Client: What surface does this minibinder cover on its target, a tyrosinase copper-binding domain-containing protein from Bacillales?

The target sequence: MGMGERSGDGLEFLEFHRDFLKRSLKWYEAQGQNPRLVEPWSSIPLEIKRHPRWSRRLQDAENRITRNLASFKSADELGRYLLTSSLHDAIHVFGSEVLNDTDFGRISLAPRSTLFYNWHGLIDNWWKQIEG

The starting binder, 75 residues long: RKLKLSKEQRSFLAALLEDLSVEQVKEYMEMMGIDDDDVKEEILELASSPEGRAQMKAWAAANPREVKKAKTYMI

The predicted pose of the binder on its target:
């Protein structure tokens, strides 16, 4: 069974990362680092979408989320879609390569990268739009 | 008395220990905001010894789906 195929997996994914961001941004602020570097993206950077493996499937996923968010009947459906469409993973992999940030694409190391917060902040903003 | 880590916590730790040093695990716990001293102590004991790391490797071998899930969340 793949990630995101079970009911509840999507909401769990979204909740985990919202909680992670809340805690880690407090830690980040305590380090005295520039908070602008960890602000959410407003959209997926165009450079990432120019990656040779950016596909019609990934573009369709972004379009559904940004242009047809109402098509998701719940936060769980959105979170599951981020996983089953591969969009979540693709941004980490392609972004690390295109933006030259190897931590962003590495298991266990991604939270060391400011891109982690940029991406998951954008995801959390999509979730907030569903919540109202 | 030492607390056993939850299934989720063990899966995260198993994933972390594939690549991270004890110092990097400490950093990760700080970023996660873990305040439970018993949980922190258990994590550090497992991360600091060959026996503890072998236990986590065995956990990963026995629970591949759970560790894959943890890796997805870490990224």
């Amino acid at each position: 069974m793949g990630m995101g195929e079970r009911s509840g997996d999507g909401l769990e994914f979204l909740e985990f990362h919202r909680d992670f961001l809340k805690r880690s941004l407090k830690w980040y602020e305590a380090q005295g680092q520039n908070p602008r570097l960890v602000e959410p993206w407003s959209s997926i950077p165009l450079e990432i979408k120019r990656h040779p493996r950016w596909s019609r499937r990934l573009q369709d996923a972004e379009n559904r989320i940004t242009r047809n968010l109402a098509s998701f009947k719940s936060a769980d459906e959105l979170g599951r879609y981020l996983l089953t469409s591969s969009l979540h993973d693709a941004i980490h992999v392609f972004g690390s390569e295109v933006l030259n940030d190897t931590d962003f694409g590495r298991i266990s190391l991604a939270p060391r990268s400011t891109l982690f917060y940029n991406w998951h902040g954008l995801i959390d903003n999509w979730w907030k739009q569903i919540e109202g | 008395r030492k607390l056993k880590l939850s299934k989720e916590q063990r899966s995260f730790l198993a994933a972390l220990l594939e690549d991270l040093s004890v110092e990097q695990v400490k950093e990760y716990m700080e970023m996660m905001g873990i305040d439970d001293d018993d949980v922190k102590e258990e994590i550090l004991e497992l991360a600091s010894s060959p026996e503890g790391r072998a236990q986590m490797k065995a956990w990963a071998a026995a629970n591949p789906r759970e560790v894959k899930k943890a890796k997805t969340y870490m990224i």

Consultant: It covers a helical face bearing target Glu12, Phe16 and Phe20, and the stretch from target Ile107 to Pro111. The backbone at the binder's C-terminal end hydrogen-bonds to target His17, His88, His92 and His120. All structures and outcomes here are computed, not measured.

Client: Let's call the best design so far the parent, and compare each step with it. Would Q24R hurt how this binder sticks?

Consultant: No, it's predicted to have no real effect. Binder Gln24 only grazes target Arg112, and arginine puts a like charge nearby at no apparent cost. The parent stays.

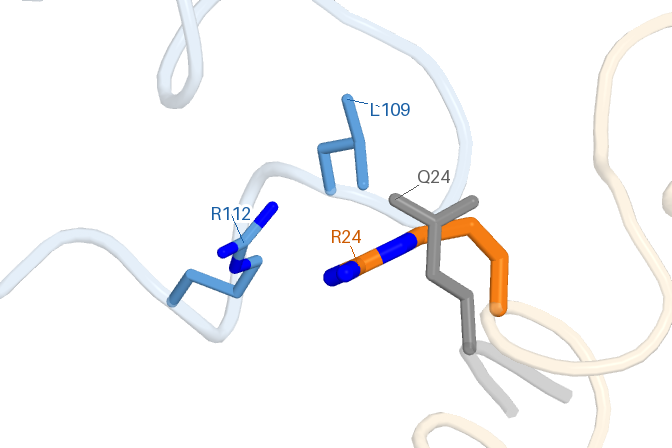
Q24R near target Leu109 and Arg112, with the old side chain gray, the new one orange and target residues blue. In every panel, a dashed line is a polar contact in that particular model; a bond that most other predictions lack is treated as absent in the text.

Client: Is binding worse or better with Y73S?

Consultant: Worse, by prediction. Binder Tyr73 hydrogen-bonds to target Glu12 and lies against Phe13 and Phe16. The variant can't be placed reliably, but serine is probably too short to do that work. Tyrosine stays.

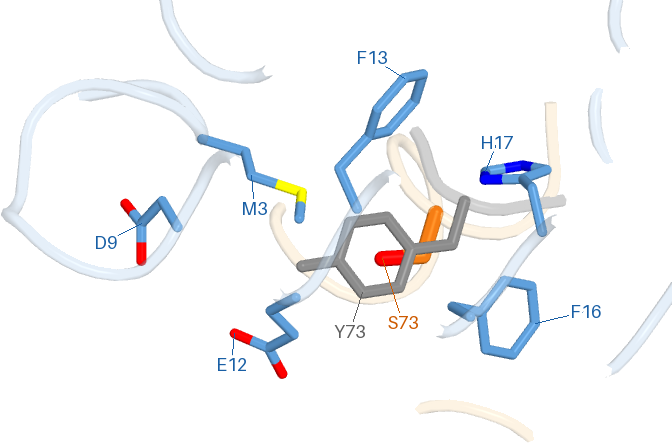
Y73S beside target Glu12, Phe13, Phe16 and His17.

Client: How does A15T+D19F+M32Y alter the interaction?

Consultant: The predicted interaction is diminished, so the parent stands. Binder Ala15 and Asp19 hardly reach the target, while Met32 rests on target Phe20. The variant's placement is uncertain, and no single substitution can be blamed.

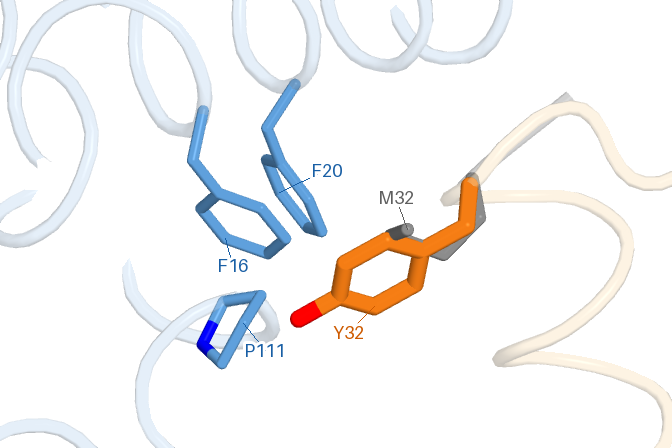
M32Y, laid onto the parent's pose, near target Phe16, Phe20 and Pro111.

Client: True or false: Y28R+M31I would outperform the parent.

Consultant: False, it's expected to underperform badly and is dropped. Binder Tyr28 sits against target Phe20, Ser108 and Pro111, and binder Met31 against target Trp27 and Pro111. Disturbing this largely nonpolar patch may be costly, though no dependable structure shows how.

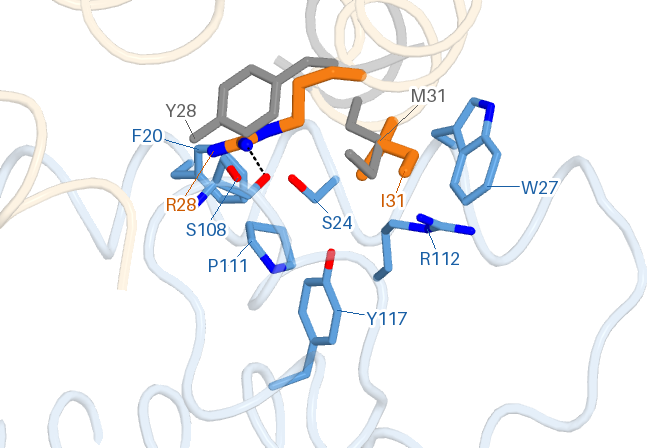
Y28R+M31I near target Phe20, Trp27, Ser108 and Pro111.

Client: Assess whether K71I damages binding.

Consultant: It does; predicted binding suffers, so lysine stays. Binder Lys71 leans on target Ile107, presumably through its flexible hydrocarbon stem. Branched isoleucine may fit less well, but its contacts are unresolved.

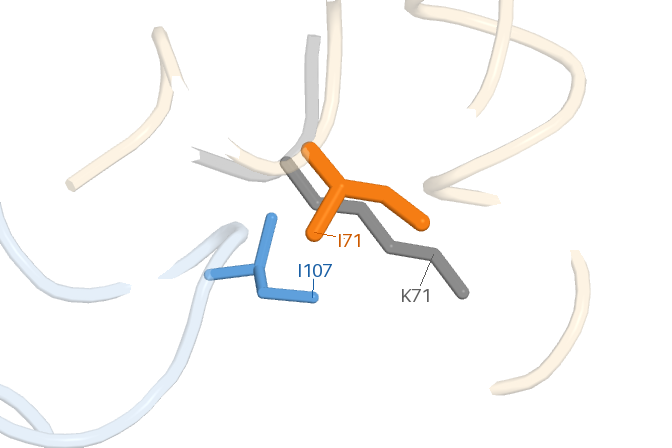
K71I beside target Ile107.

Client: Would Y73K hurt binding?

Consultant: No, it's predicted to help, actually, and gives the new parent. Binder Lys73 keeps the packing against target Phe16 and the backbone bond to His17, and touches target Met3. The hydrogen bond to target Glu12 becomes a salt bridge, the likely source of the gain.

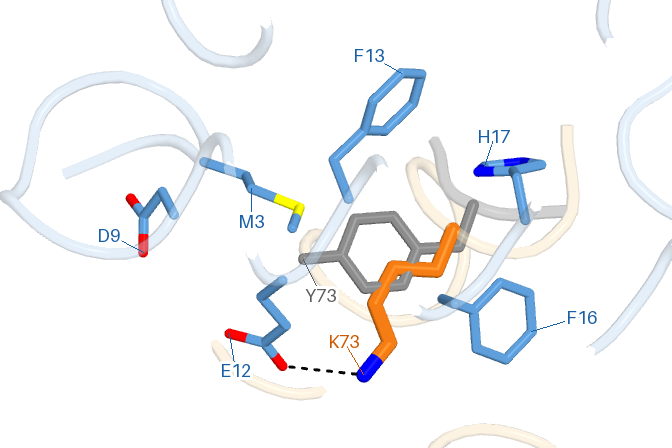
Y73K among target Met3, Glu12, Phe16 and His17.

Client: On this parent, is binding worse or better with Q24R?

Consultant: Neither; it's modelled as about unchanged and isn't kept. Arginine again sits near the like charge of target Arg112. Binder Arg65 gains a salt bridge to target Asp9, without evident benefit.

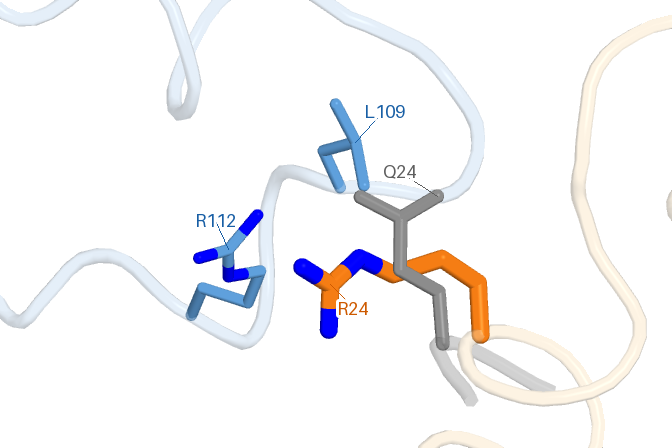
Q24R beside target Leu109 and Arg112.

Client: State how L20N+Q24R alters the interaction.

Consultant: The predicted interaction is enhanced, and both substitutions carry forward. Binder Asn20 gives up leucine's packing against target Ser108 and Leu109, while binder Arg24 settles onto that Leu109. Since Q24R alone is neutral, L20N seems to matter, alone or in combination, though the contacts don't show why.

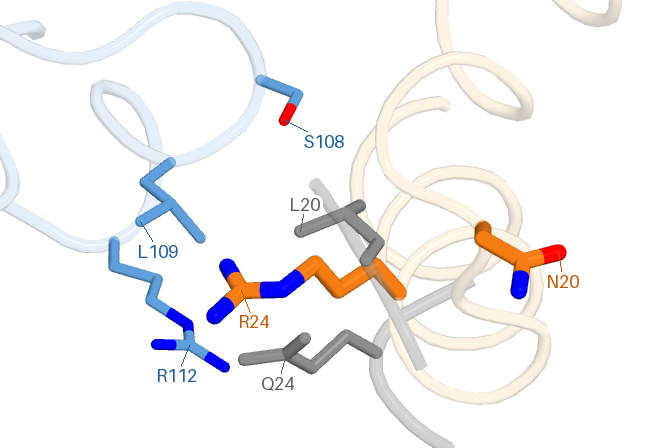
L20N+Q24R near target Ser108, Leu109 and Arg112.

Client: True or false: E27Y+I75S would beat the parent.

Consultant: False, it's predicted to fall far behind, so the parent holds. Binder Tyr27 trades glutamate's salt bridge with target Arg112 for a hydrogen bond to target Tyr117. Binder Ser75 loses isoleucine's packing and the backbone bond to target His17, and binder Met32 leaves target Phe20. Any of these could contribute.

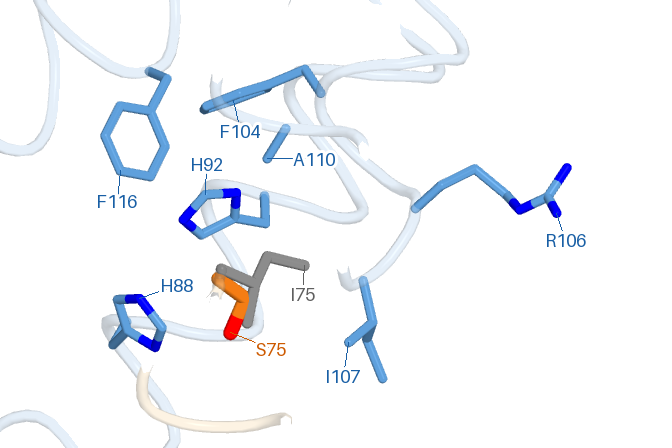
I75S near target His88, His92 and Ile107.

Client: Does A15I+Y28E+I75S damage binding?

Consultant: It doesn't; computed binding improves, and all three join the parent. Binder Ile15 reaches target Ser108, where alanine has no steady contact. Binder Glu28 rests on target Pro111 instead of Phe20 and Ser108, and binder Ser75 keeps the backbone bonds to the histidines. Binder Asp19 also gains a salt bridge to target Arg106 and a hydrogen bond to Ser108, while binder Glu27 loses its bridge. The credit can't be divided.

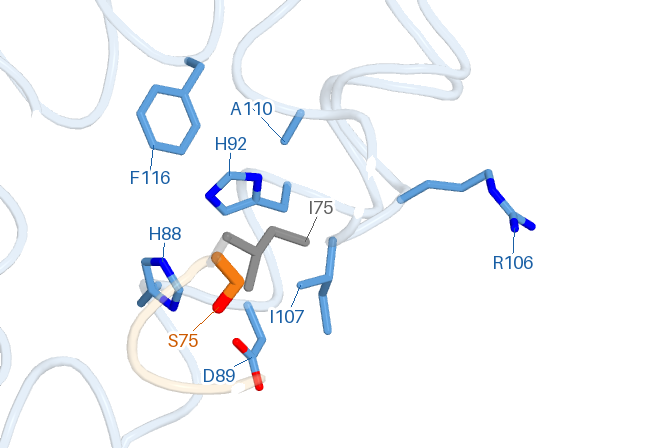
I75S near target His88, Asp89, His92 and Ile107.

Client: Would D19W+M32G+K73Q hurt binding?

Consultant: Yes, it's predicted to hurt greatly and is discarded. It removes the charges that pair with target Arg106 and Glu12, plus the methionine covering target Phe16 and Phe20. Each loss is a plausible cause, but no trustworthy arrangement emerges.

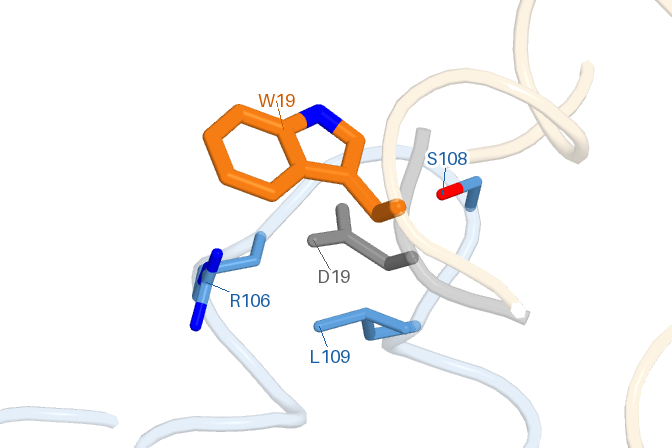
D19W beside target Arg106, Ser108 and Leu109.

Client: Is binding worse or better with N20F+K73L+S75R?

Consultant: Worse in the predictions, so nothing changes. Binder Asn20 by now hydrogen-bonds to target Ser108 and Arg112, and phenylalanine offers only packing. Binder Leu73 can't pair with target Glu12. Binder Arg75 gains a salt bridge to target Asp89, apparently too little compensation.

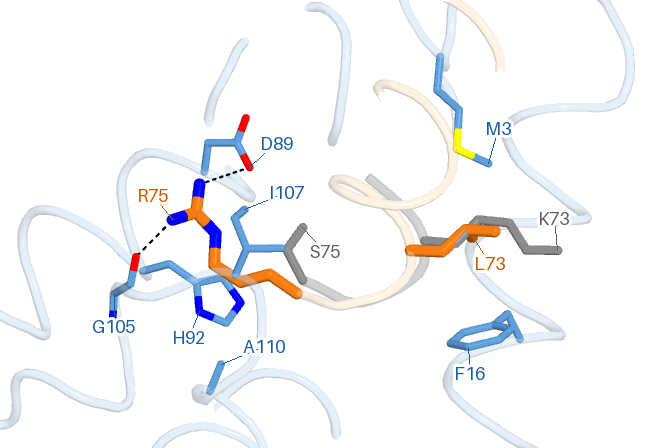
K73L+S75R with target Met3, Phe16, Asp89 and His92.

Client: How does E27Y alone alter the interaction?

Consultant: The modelled interaction is enhanced, and the substitution is kept. Binder Glu27 has no lasting contact in this parent, whereas tyrosine lays its ring against target Trp27. Binder Met31 also gains packing with target Arg23. Unlike in the E27Y+I75S step, tyrosine finds an aromatic partner and sacrifices no salt bridge, which may explain the difference.

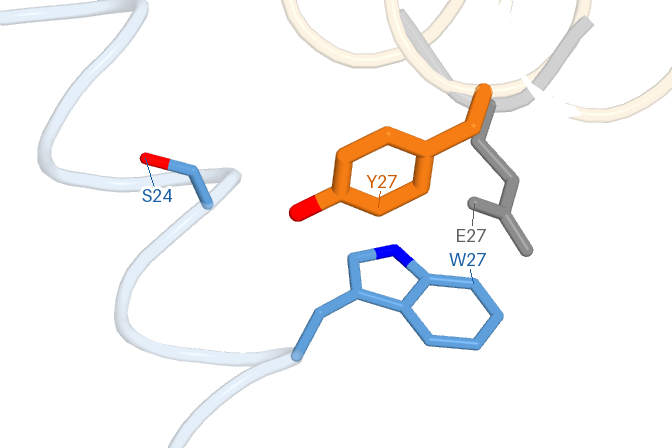
E27Y beside target Ser24 and Trp27.

Client: True or false: K73F would outperform the parent.

Consultant: False, it's expected to bind far worse, so lysine stays. Binder Phe73 still contacts target Phe16 and His17, but sets a nonpolar ring against target Glu12. Binder Lys69 takes up a salt bridge to that glutamate without rescuing the design, suggesting the polar partner belongs at position 73.

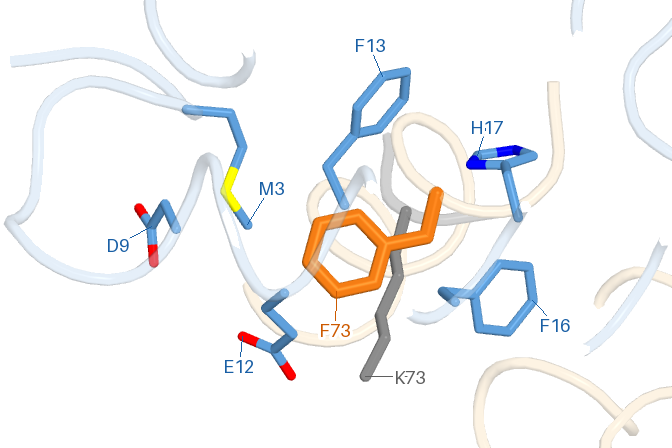
K73F among target Glu12, Phe13, Phe16 and His17.

Client: Assess whether K71L+M74Y+S75M damages binding.

Consultant: It does; predicted binding suffers heavily, and the parent remains. Yet binder Leu71 still meets target Ile107, binder Tyr74 adds packing with target Phe16 and Pro111, and binder Met75 with target His88 and His92. Binder Lys73 slips off target Met3, but the contacts don't explain so large a drop.

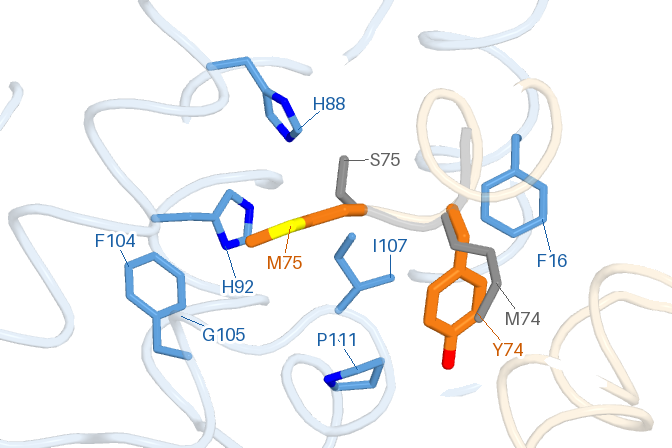
M74Y+S75M near target Phe16, His88, His92 and Pro111.

Client: Would F12I+L16F+S75T hurt how it sticks?

Consultant: Yes, it's predicted to hurt a lot and is set aside. Binder Ile12 loses phenylalanine's contact with target Phe16, and binder Thr75 lacks the backbone bond to target His17. These losses may outweigh the new ring at binder position 16 meeting target Ser108.

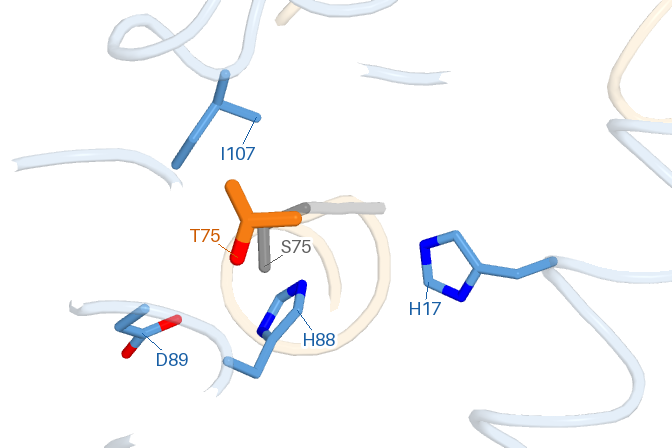
S75T near target His17, His88 and Ile107.

Client: Is binding worse or better with M32D+K71I?

Consultant: Far worse, by prediction, and neither is kept. Aspartate would put a charge where binder Met32 covers target Phe16 and Phe20, and K71I alone is unfavorable on the starting design. Both may contribute, though how this variant sits is unclear.

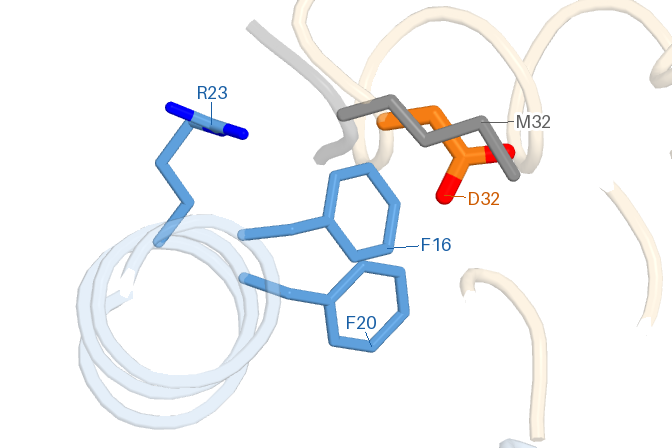
M32D beside target Phe16, Phe20 and Arg23.

Client: State how F12Q+N20H+R24E alters the interaction.

Consultant: The computed interaction is diminished, leaving the parent in place. Binder Glu24 turns a like-charge pairing with target Arg112 into a salt bridge. However, binder His20 loses asparagine's hydrogen bond to that arginine, and binder Gln12 only brushes target Phe16, which may cost more.

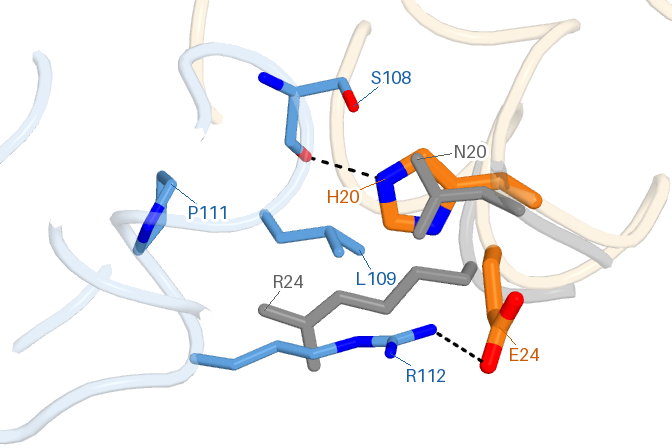
N20H+R24E near target Ser108, Pro111 and Arg112.

Client: True or false: I15A+K71F+K73F would outperform the parent.

Consultant: False, it's predicted to underperform by a wide margin and is dropped. The new contacts can't be read with confidence. It replaces side chains resting on target Ser108 and Ile107 and removes the lysine paired with target Glu12, and K73F is very costly even alone.

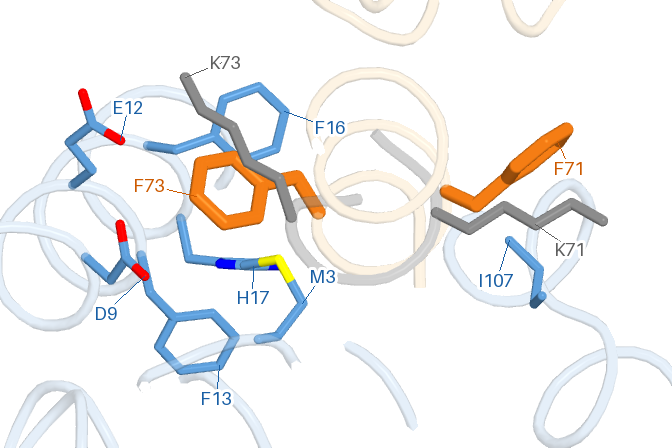
K71F+K73F near target Glu12, Phe16 and Ile107.

Client: Which design comes out best?

Consultant: The one carrying A15I+L20N+Q24R+E27Y+Y28E+Y73K+I75S. It is predicted to bind far better than the start, with a confidently modelled interface.

Its sequence: RKLKLSKEQRSFLAILLEDNSVERVKYEMEMMGIDDDDVKEEILELASSPEGRAQMKAWAAANPREVKKAKTKMS

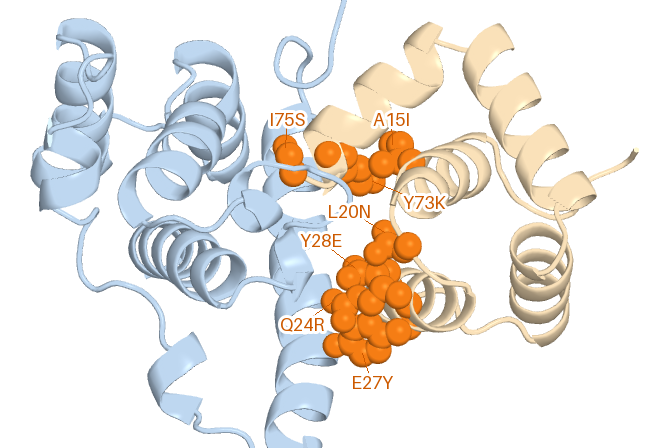
The whole final complex, target pale blue and binder pale orange, with side chains that differ from the start as orange spheres.

Client: What does this target want from a binder?

Consultant: Single substitutions give the clearest lessons. The predictions favor lysine at binder position 73, lying against target Phe16 while pairing with Glu12. They favor tyrosine at binder position 27 when it can reach target Trp27, and lysine over isoleucine at binder position 71, beside target Ile107.

Combined substitutions give softer evidence. They favor nonpolar binder Phe12 and Met32 over the target's phenylalanines. Around target Ser108, they favor binder Ile15 for packing, with Asp19 and Asn20 as polar partners for target Arg106 and Arg112. At the binder's tail, the backbone bonds to the target's histidines, and a small Ser75 suffices in this setting.

The predictions argue against serine or phenylalanine at binder position 73, and every combination that replaces binder Phe12 or Met32 fares worse. They also caution against adding bulk or a salt bridge for its own sake, since several variants gain contacts and still fall behind the parent.